Target, a bacterial four-helix bundle protein: MDADEFKNRTRTFAIRVIRLVEALPKNQTAKVIGNQLLRCGTSVGANYRASCRAKSPADFIAKMAIVEEECDESIYWMELIAEAGLMNEKRLTDLKNEANEILSMVVASIKTARSRK

Starting binder, a nanobody (VHH): QVQLQESGGGLVQAGGSLRLSCTTSGRTRSVLAKSWFRQAPGEEREFVGAIILMIPMPYYADSVKGRFTISRDNAKNTFYLQMNSLKTEDTAVYYCAAGSGGDIYKPESYAYWGQGTQVTVSS

Predicted structure:
């Protein structure tokens, strides 16, 4: 999977987060948690695009650390949505699995970018 | 589970150009890095260059920077080593390799290897 493919994958993830947040119940708890998920879930792709403009391996690593943080936080908010009973866990499973796959690839790319001669 | 096959090696005069191809097949989902290594007689395998999934810039050995370029054709599942301004010191068996990450400069980081293709640069 190259950078253009991963840009598209993270963009698709962002759209799925938007759809999920739109389906949340109209109560205060769902509004607060939903706003958090919306911010971090859409930021994954935005920050990955920024990392693709990196000028060095060190710059890439720094920018990808933000992608990692936003992706992990997205998983956390989805877990809270399920545990708080705001949405059925089965509806969240596929998106959480995608977030975990994205997170794993981001972590692996950071480790690889740290390679030294 | 991942098969690699090199092609395009041969005899070329110093200053000339040659393009190597590496076709990949099989289960490539776990592949994060694809690289070229070379080995001259009596020498250890030497890193030439690599592409890493999701990283926009290729990596090159200092000895080949500016002369060699790695590119890919995803439709053909192939990545290339374009070798320009060839020197007699570039004479070696060239291998493509694939791995799941780690230290890209070390052969030990690559689980899958091609059989190699000979490049000979005559003066």
């Amino acid at each position: 999977m190259d950078a253009d493919e991963f840009k598209n994958r993270t963009r698709t993830f962002a759209i799925r987060v938007i759809r999920l947040v739109e389906a949340l119940p109209k109560n205060q708890t769902a509004k607060v948690i939903g706003n958090q998920l919306l911010r971090c879930g859409t930021s994954v792709g935005a920050n990955y695009r920024a990392s693709c403009r990196a000028k060095s391996p060190a710059d890439f690593i720094a920018k990808m650390a933000i992608v990692e943080e936003e992706c992990d936080e997205s998983i956390y908010w989805m877990e809270l949505i399920a545990e708080a009973g705001l949405m059925n866990e089965k509806r969240l499973t596929d998106l959480k699995n995608e977030a975990n796959e994205i997170l794993s690839m981001v972590v692996a790319s950071i480790k690889t970018a740290r390679s030294r001669k | 589970q991942v098969q690699l096959q090199e092609s395009g090696g041969g005899l070329v005069q110093a200053g000339g150009s040659l393009r190597l191809s590496c076709t990949t097949s099989g289960r490539t989902r776990s592949v994060l890095a694809k690289s070229w290594f070379r080995q001259a007689p009596g020498e250890e395998r030497e890193f030439v260059g690599a592409i890493i999934l999701m990283i926009p810039m290729p990596y090159y050995a200092d000895s080949v920077k500016g002369r060699f370029t790695i590119s890919r054709d995803n439709a053909k599942n192939t990545f290339y080593l374009q070798m320009n301004s060839l020197k007699t010191e570039d004479t070696a068996v060239y291998y493509c390799a694939a791995g799941s990450g780690g230290d890209i400069y070390k052969p030990e980081s690559y689980a899958y290897w091609g059989q190699g293709t000979q490049v000979t640069v005559s003066s």

The site is largely helical. The target's Phe6, Tyr48, Cys52, Pro57, Phe60 and Met105 form a mostly nonpolar surface near its N-terminus, facing the nanobody's CDR2 loop. Its polar C-terminal tail, Ser115, Arg116 and Lys117, meets CDR3. Both chains are numbered sequentially, with no antibody scheme, and all mutations are in the binder. Every structure here is a computed model, and every effect on binding is predicted from such models rather than measured.

## Candidate 1: positions 54, 102 and 103

Mutating methionine 54 to tyrosine, glycine 102 to serine and aspartate 103 to glutamine gives a poorer predicted binder than the starting design. In CDR2, Met54 lies against the target's Phe6, Tyr48, Met105 and Ser109. In CDR3, the Gly102 backbone hydrogen-bonds to target Ser115, while Asp103 only grazes the tail. A rigid ring may not fit where methionine does, but the candidate cannot be placed reliably and no single mutation can be blamed.

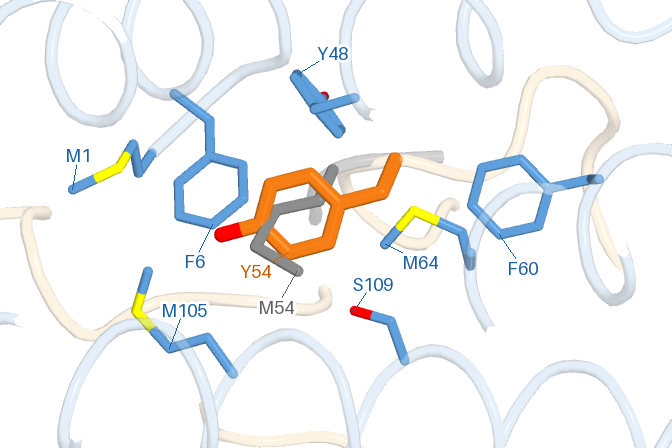
Methionine 54 to tyrosine near target Phe6, Tyr48 and Met105, with the old side chain gray, the new one orange and target residues blue. The close-ups each come from a single predicted structure, whose polar contacts are dashed; the text counts only contacts that most of the models share.

## Candidate 2: position 54

Methionine 54 to leucine leaves predicted binding about level. Leucine keeps the same packing partners and the backbone hydrogen bond to target Tyr48, adds target Val106, and loses a backbone bond to target Met1. One aliphatic side chain apparently substitutes for another, and the starting sequence remains the working design.

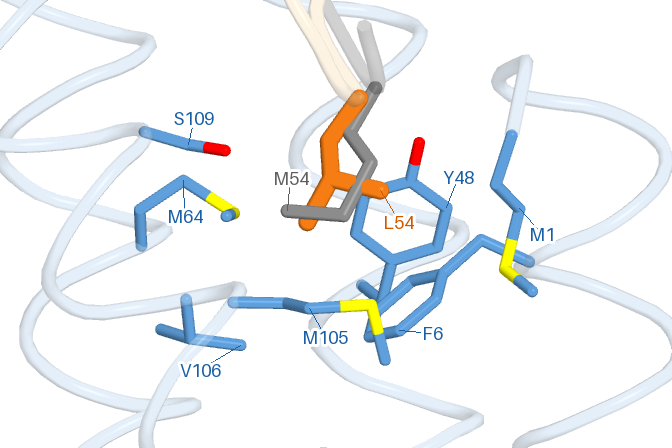
Methionine 54 to leucine among target Phe6, Tyr48, Met105 and Val106.

## Candidate 3: positions 101 and 103

With glycine 101 to tyrosine and aspartate 103 to arginine, the nanobody underperforms in silico. The original CDR3 residues only skim the target, near Thr112 and the tail respectively. No dependable pose emerges, so crowding by tyrosine and repulsion from target Arg116 are only possibilities.

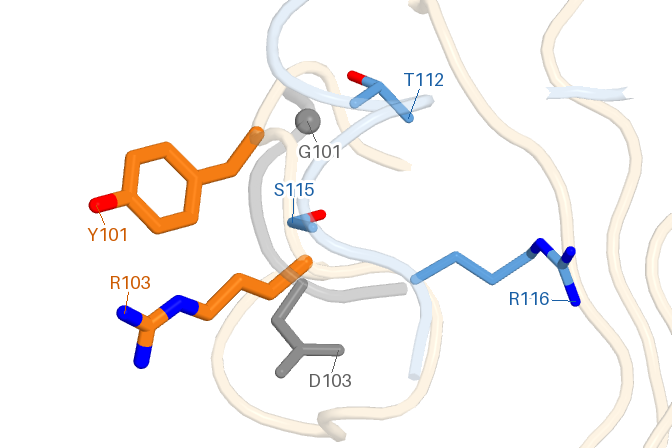
Glycine 101 to tyrosine and aspartate 103 to arginine, with target Thr112, Ser115 and Arg116.

## Candidate 4: position 54

Methionine 54 to asparagine is predicted to diminish binding. The new contacts are uncertain, but a short, polar amide is probably a poor replacement for a side chain resting on the target's Phe6, Tyr48 and Met105.

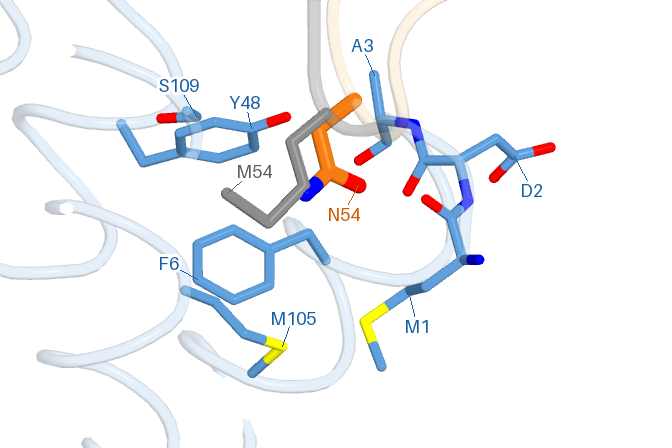
Methionine 54 to asparagine, overlaid on the earlier pose beside target Phe6, Tyr48 and Met105.

## Candidate 5: positions 53, 56 and 103

Leucine 53 to lysine, proline 56 to threonine and aspartate 103 to arginine together make a poorer predicted binder. In the working design, Leu53 touches target Met1 and Pro56 sits against target Cys52 and Phe60. Polar replacements may spoil this CDR2 packing, although three changes and an unsettled pose leave the cause open.

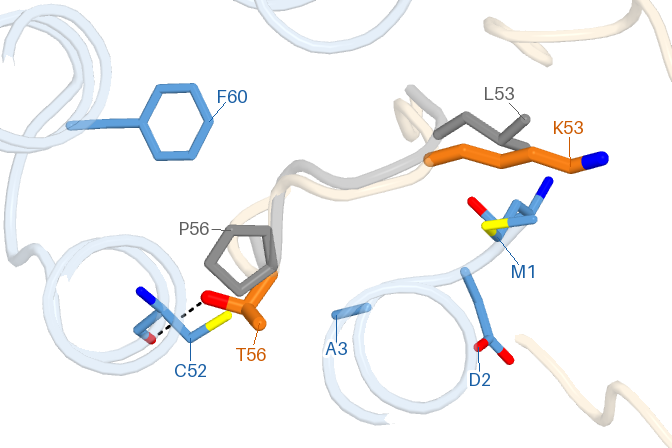
Leucine 53 to lysine and proline 56 to threonine, with target Met1, Cys52 and Phe60.

## Candidate 6: positions 54 and 105

The pairing of methionine 54 to aspartate with tyrosine 105 to aspartate underperforms in silico and yields no trustworthy pose. Met54 occupies the nonpolar patch, where burying a carboxylate should be costly. Tyr105, in CDR3, lies along target Ser115, Arg116 and Lys117, so either loss could matter.

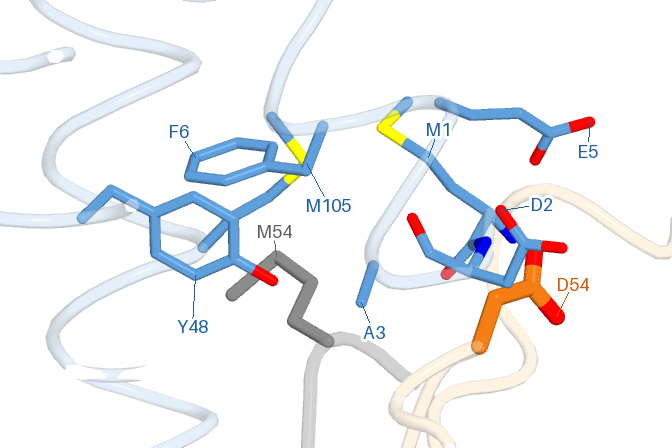
Methionine 54 to aspartate, overlaid on the earlier pose near target Phe6, Tyr48 and Met105.

## Candidate 7: position 103

Aspartate 103 to asparagine is predicted to boost binding and enters the working design. Where aspartate hardly reaches the tail, asparagine rests on target Ser115 and hydrogen-bonds to the backbone of target Arg116. An amide can donate a hydrogen bond and a carboxylate cannot, which may explain the gain.

CDR2 adjusts too. Leu53 gains a backbone bond to target Ala3, while Met54 loses its bond to target Met1 and its packing against target Tyr48. The binder's Lys65 also no longer sits near the like-charged target Lys117.

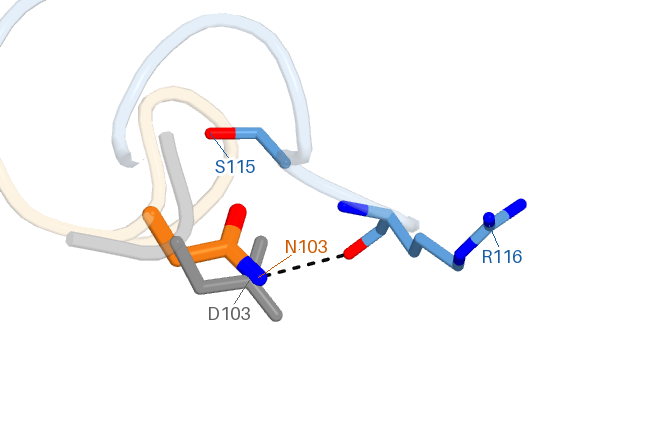
Aspartate 103 to asparagine beside target Ser115 and Arg116.

## Candidate 8: positions 29 and 105

Arginine 29 to glutamine with tyrosine 105 to aspartate produces a far poorer predicted binder than the new working design. Arg29, in CDR1, forms a salt bridge with target Glu101 but also lies near target Arg9. The mutations remove both that charge and the ring covering the tail, and the resulting complex is too uncertain to separate their effects.

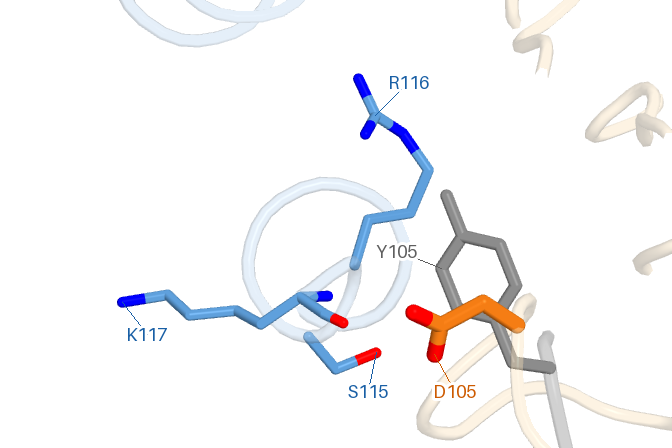
Tyrosine 105 to aspartate with target Ser115, Arg116 and Lys117.

## Candidate 9: positions 31 and 105

Changing valine 31 to tryptophan and tyrosine 105 to serine is predicted to diminish binding sharply. Val31, in CDR1, merely brushes target Met1, whereas Tyr105 spans the tail. Serine offers much less surface and tryptophan may be too bulky, but there is no reliable pose to support either reading.

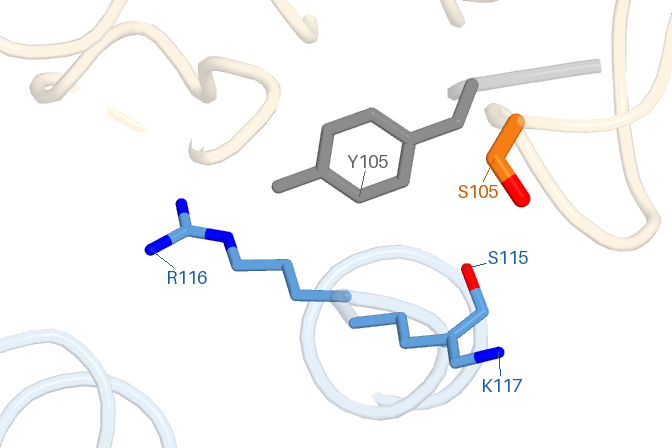
Tyrosine 105 to serine with target Ser115, Arg116 and Lys117.

## Candidate 10: position 105

On its own, tyrosine 105 to aspartate underperforms by a wide margin in silico, so a large loss does not require candidate 8's change at Arg29. An acid might seem a natural partner for target Arg116 and Lys117, yet no convincing complex forms in the model. Charge attraction apparently fails to replace the ring's packing.

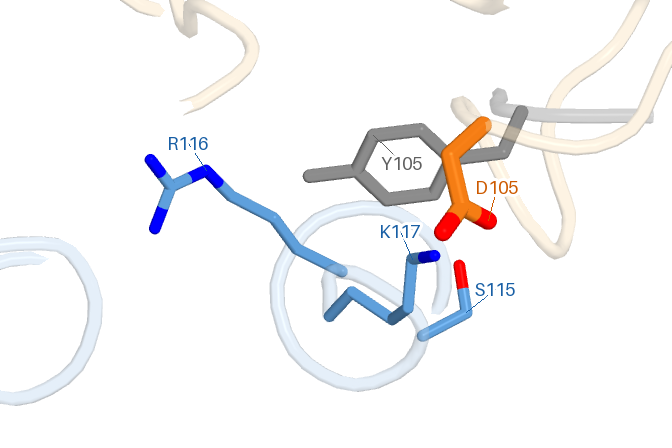
Tyrosine 105 to aspartate beside the target's Ser115, Arg116 and Lys117.

## Candidate 11: position 103

Asparagine 103 to glutamate makes a poorer predicted binder. Glutamate only skirts the tail and lacks the hydrogen bond to the target's Arg116 backbone, and a new contact between binder Leu32 and target Ala108 does not compensate. Both acids now trail asparagine, consistent with a preference for a neutral hydrogen-bond donor.

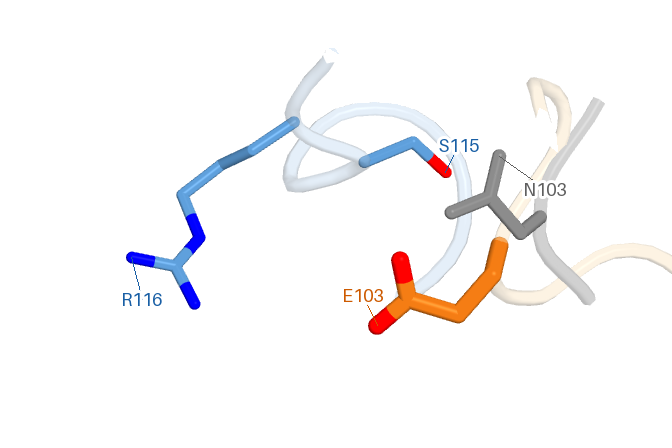
Asparagine 103 to glutamate near target Ser115 and Arg116.

## Candidate 12: position 54

Methionine 54 to leucine, now alongside Asn103, outperforms the working design in silico and is kept. In this background methionine packs against only Phe6 and Met105 of the target, while leucine also reaches its Tyr48, Val106 and Ser109. The fuller packing seems to outweigh the hydrogen bonds lost from Leu53 to target Ala3 and from Tyr59 to target Ala113. The same mutation is neutral in candidate 2, perhaps because methionine there is already well seated.

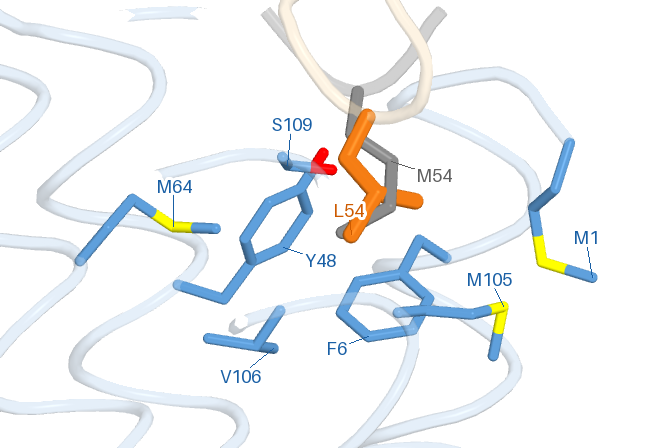
Methionine 54 to leucine among target Phe6, Tyr48, Met105, Val106 and Ser109.

## Candidate 13: positions 52 and 57

Isoleucine 52 to leucine and methionine 57 to phenylalanine give a better predicted binder, and both CDR2 mutations carry forward. Either isomer at 52 contacts target Thr112. Met57 has no lasting partner, but Phe57 lies against the target's Pro57 and Phe60, whose rings suit an aromatic neighbor. This added packing is a plausible source of the gain, though neither mutation is tested alone. Meanwhile, Gly102 loses its backbone bond to target Ser115.

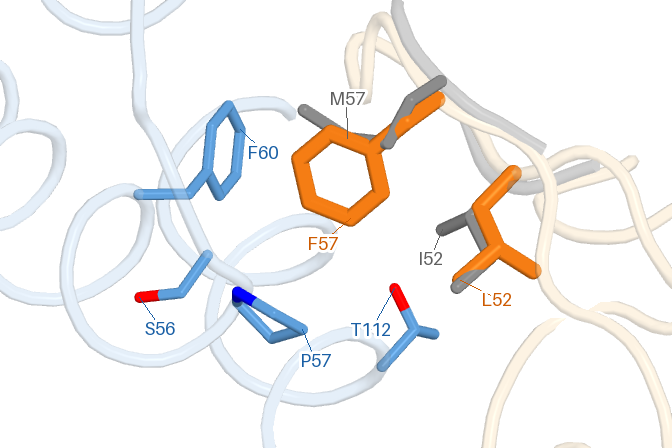
Isoleucine 52 to leucine and methionine 57 to phenylalanine, with target Pro57, Phe60 and Thr112.

## Candidate 14: positions 55, 104 and 105

Together, isoleucine 55 to glycine, isoleucine 104 to methionine and tyrosine 105 to phenylalanine are predicted to boost binding, and all join the working design. Met104 retains the packing and backbone bond to target Ser115 and extends to target Thr112. Phe105 covers the same tail residues as tyrosine, suggesting that the hydroxyl is dispensable.

Gly55 gives up packing against target Phe60 and Ala113 but may let CDR2 settle differently. Leu53 regains its bond to target Ala3 and Phe57 reaches target Ala54, while Leu53 and Leu54 lose touch with target Met105 and Val106 respectively. In CDR1, Leu32 shifts from target Ala108 to Met105. The credit cannot be divided among the mutations.

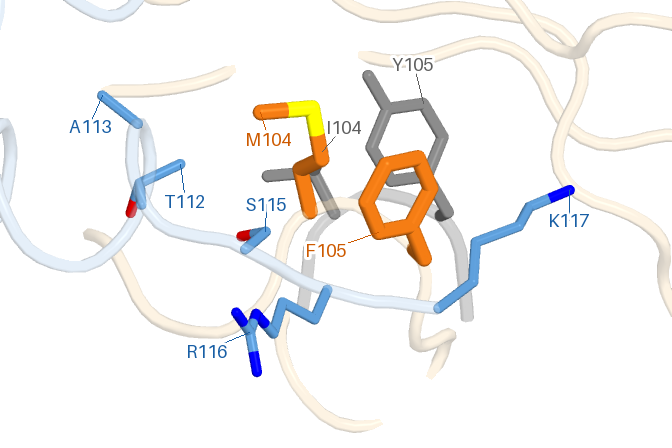
Isoleucine 104 to methionine and tyrosine 105 to phenylalanine, with target Thr112, Ser115, Arg116 and Lys117.

## Candidate 15: position 56

Proline 56 to isoleucine makes little difference in silico and is not adopted. Isoleucine keeps the contact with target Cys52 but not with Phe60, which the binder's Phe57 picks up, and Tyr59 leaves target Pro57. Nonpolar contact appears to be redistributed without net benefit.

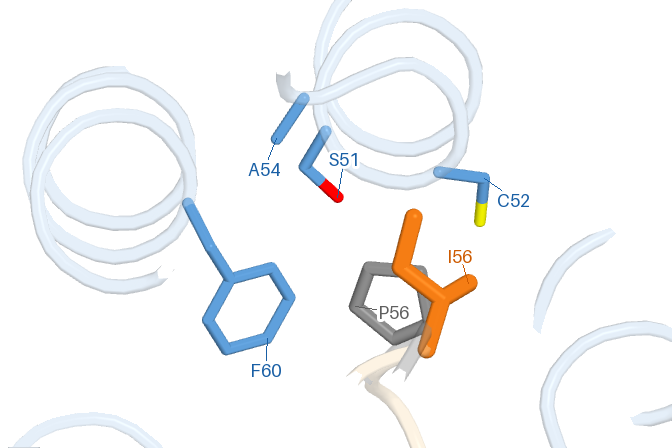
Proline 56 to isoleucine near target Cys52, Ala54 and Phe60.

## Candidate 16: positions 103 and 105

With asparagine 103 to threonine and phenylalanine 105 to asparagine, predicted binding is about unchanged, and the working design stands. Thr103 rests on target Ser115 without the bond to Arg116, and Asn105 makes no persistent contact. The binder's Tyr59 and Met104 now lean on target Arg116, and Phe57 on target Phe60, which may compensate. A ring at 105 is therefore not essential in every background.

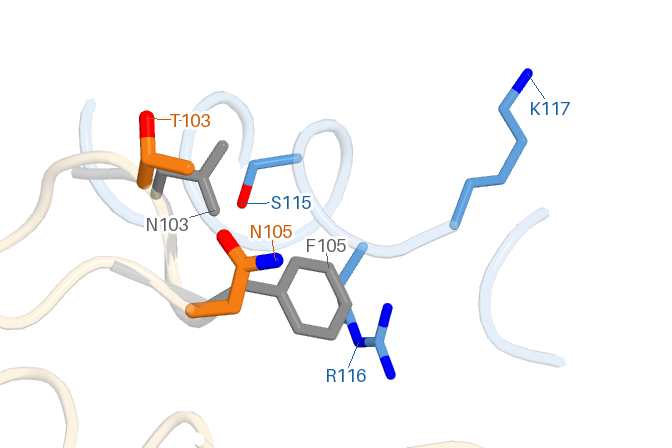
Asparagine 103 to threonine and phenylalanine 105 to asparagine, with target Ser115, Arg116 and Lys117.

## Candidate 17: positions 56, 103 and 104

Proline 56 to glycine, asparagine 103 to aspartate and methionine 104 to asparagine yield a much poorer predicted binder. Gly56 loses the packing against target Cys52 and Phe60, and Asp103 lacks the bond to target Arg116. Asn104 touches the tail but no longer reaches target Thr112, and framework Asn74 loses its hydrogen bond to target Asp2. Weakening both loops at once probably accounts for the size of the drop.

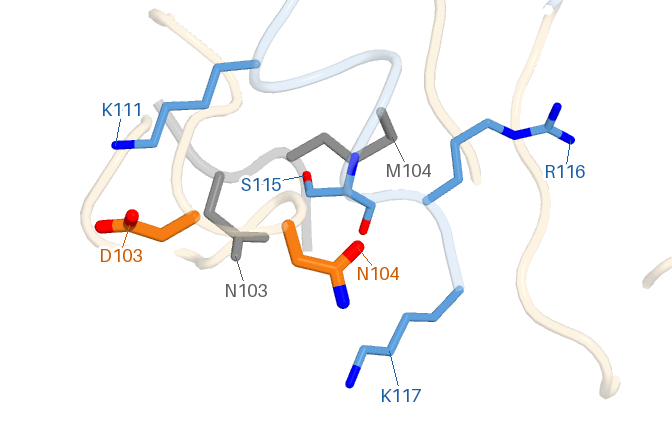
Asparagine 103 to aspartate and methionine 104 to asparagine near target Lys111, Ser115 and Lys117, with the old binder overlaid on the new pose.

## Candidate 18: positions 103 and 104

Asparagine 103 to glutamine plus methionine 104 to asparagine is predicted to diminish binding greatly. The longer Gln103 misses the backbone of target Arg116. Asn104 hydrogen-bonds to that arginine but gives up target Thr112, as does the Gly102 backbone. Leu54 and Tyr59 also lose target Met1 and Pro57 respectively. The new contacts seem a poor exchange, though the two mutations' shares are unknown.

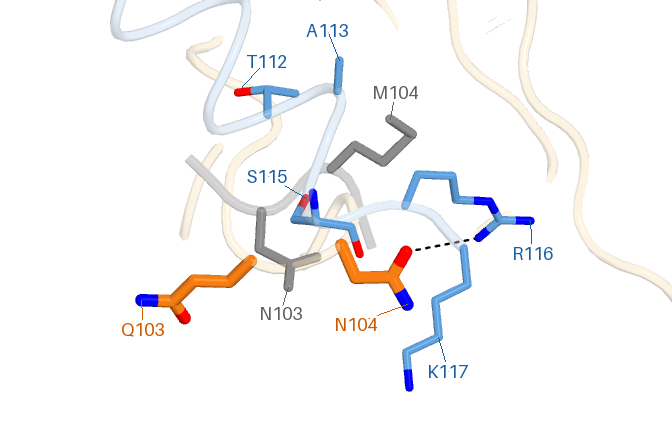
Asparagine 103 to glutamine and methionine 104 to asparagine, with target Thr112, Ser115 and Arg116.

## Candidate 19: positions 57 and 104

A candidate carrying phenylalanine 57 to leucine and methionine 104 to alanine underperforms in silico. Leu57 touches the target's Lys55 and Ser56, where phenylalanine covers its Ala54, Ser56 and Pro57. Ala104 preserves the backbone bond to target Ser115 but none of methionine's packing. The smaller side chains probably cost more than a salt bridge gained between framework Asp62 and target Lys117 returns.

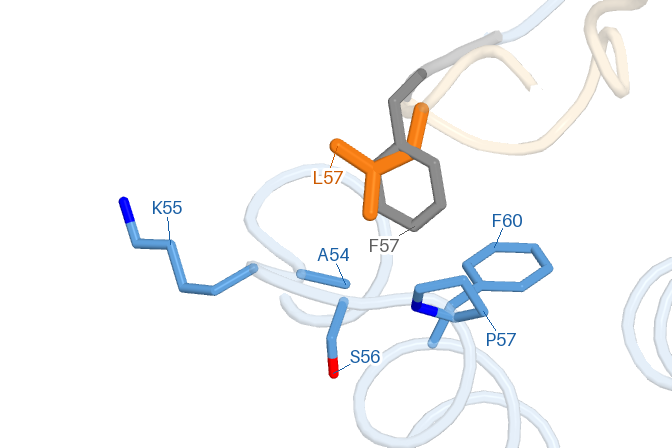
Phenylalanine 57 to leucine beside target Ala54, Lys55, Ser56 and Pro57.

## The resulting design

The best design is candidate 14, a far better predicted binder than the start, with a confidently modelled interface. It carries the new residues Leu52, Leu54, Gly55, Phe57, Asn103, Met104 and Phe105.

Its sequence: QVQLQESGGGLVQAGGSLRLSCTTSGRTRSVLAKSWFRQAPGEEREFVGAILLLGPFPYYADSVKGRFTISRDNAKNTFYLQMNSLKTEDTAVYYCAAGSGGNMFKPESYAYWGQGTQVTVSS

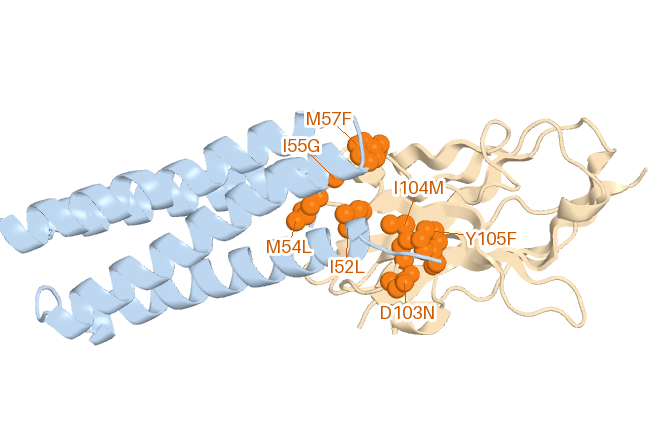
The whole final complex, with the target pale blue, the binder pale orange and side chains that differ from the start as orange spheres.

On the helical face, the predictions favor a nonpolar CDR2. Position 54 suits an aliphatic side chain, preferably leucine, against target Phe6 and Tyr48. Proline or isoleucine at 56 covers target Cys52. Leucine at 52 and phenylalanine at 57, favored as a pair, meet target Thr112 and Pro57, while position 55 can do without a side chain.

At the tail, the predictions favor a neutral CDR3 surface: asparagine at 103 to bond with the target's Arg116 backbone, and a sizeable nonpolar residue such as methionine at 104 against target Thr112 and Ser115. An aromatic ring suits 105, although asparagine is tolerated there alongside Thr103. The models argue against short polar residues at 54 and, from combined mutations only, against small or polar ones at 104. They also disfavor acids at 103 and 105, despite the positive charge of the target's tail.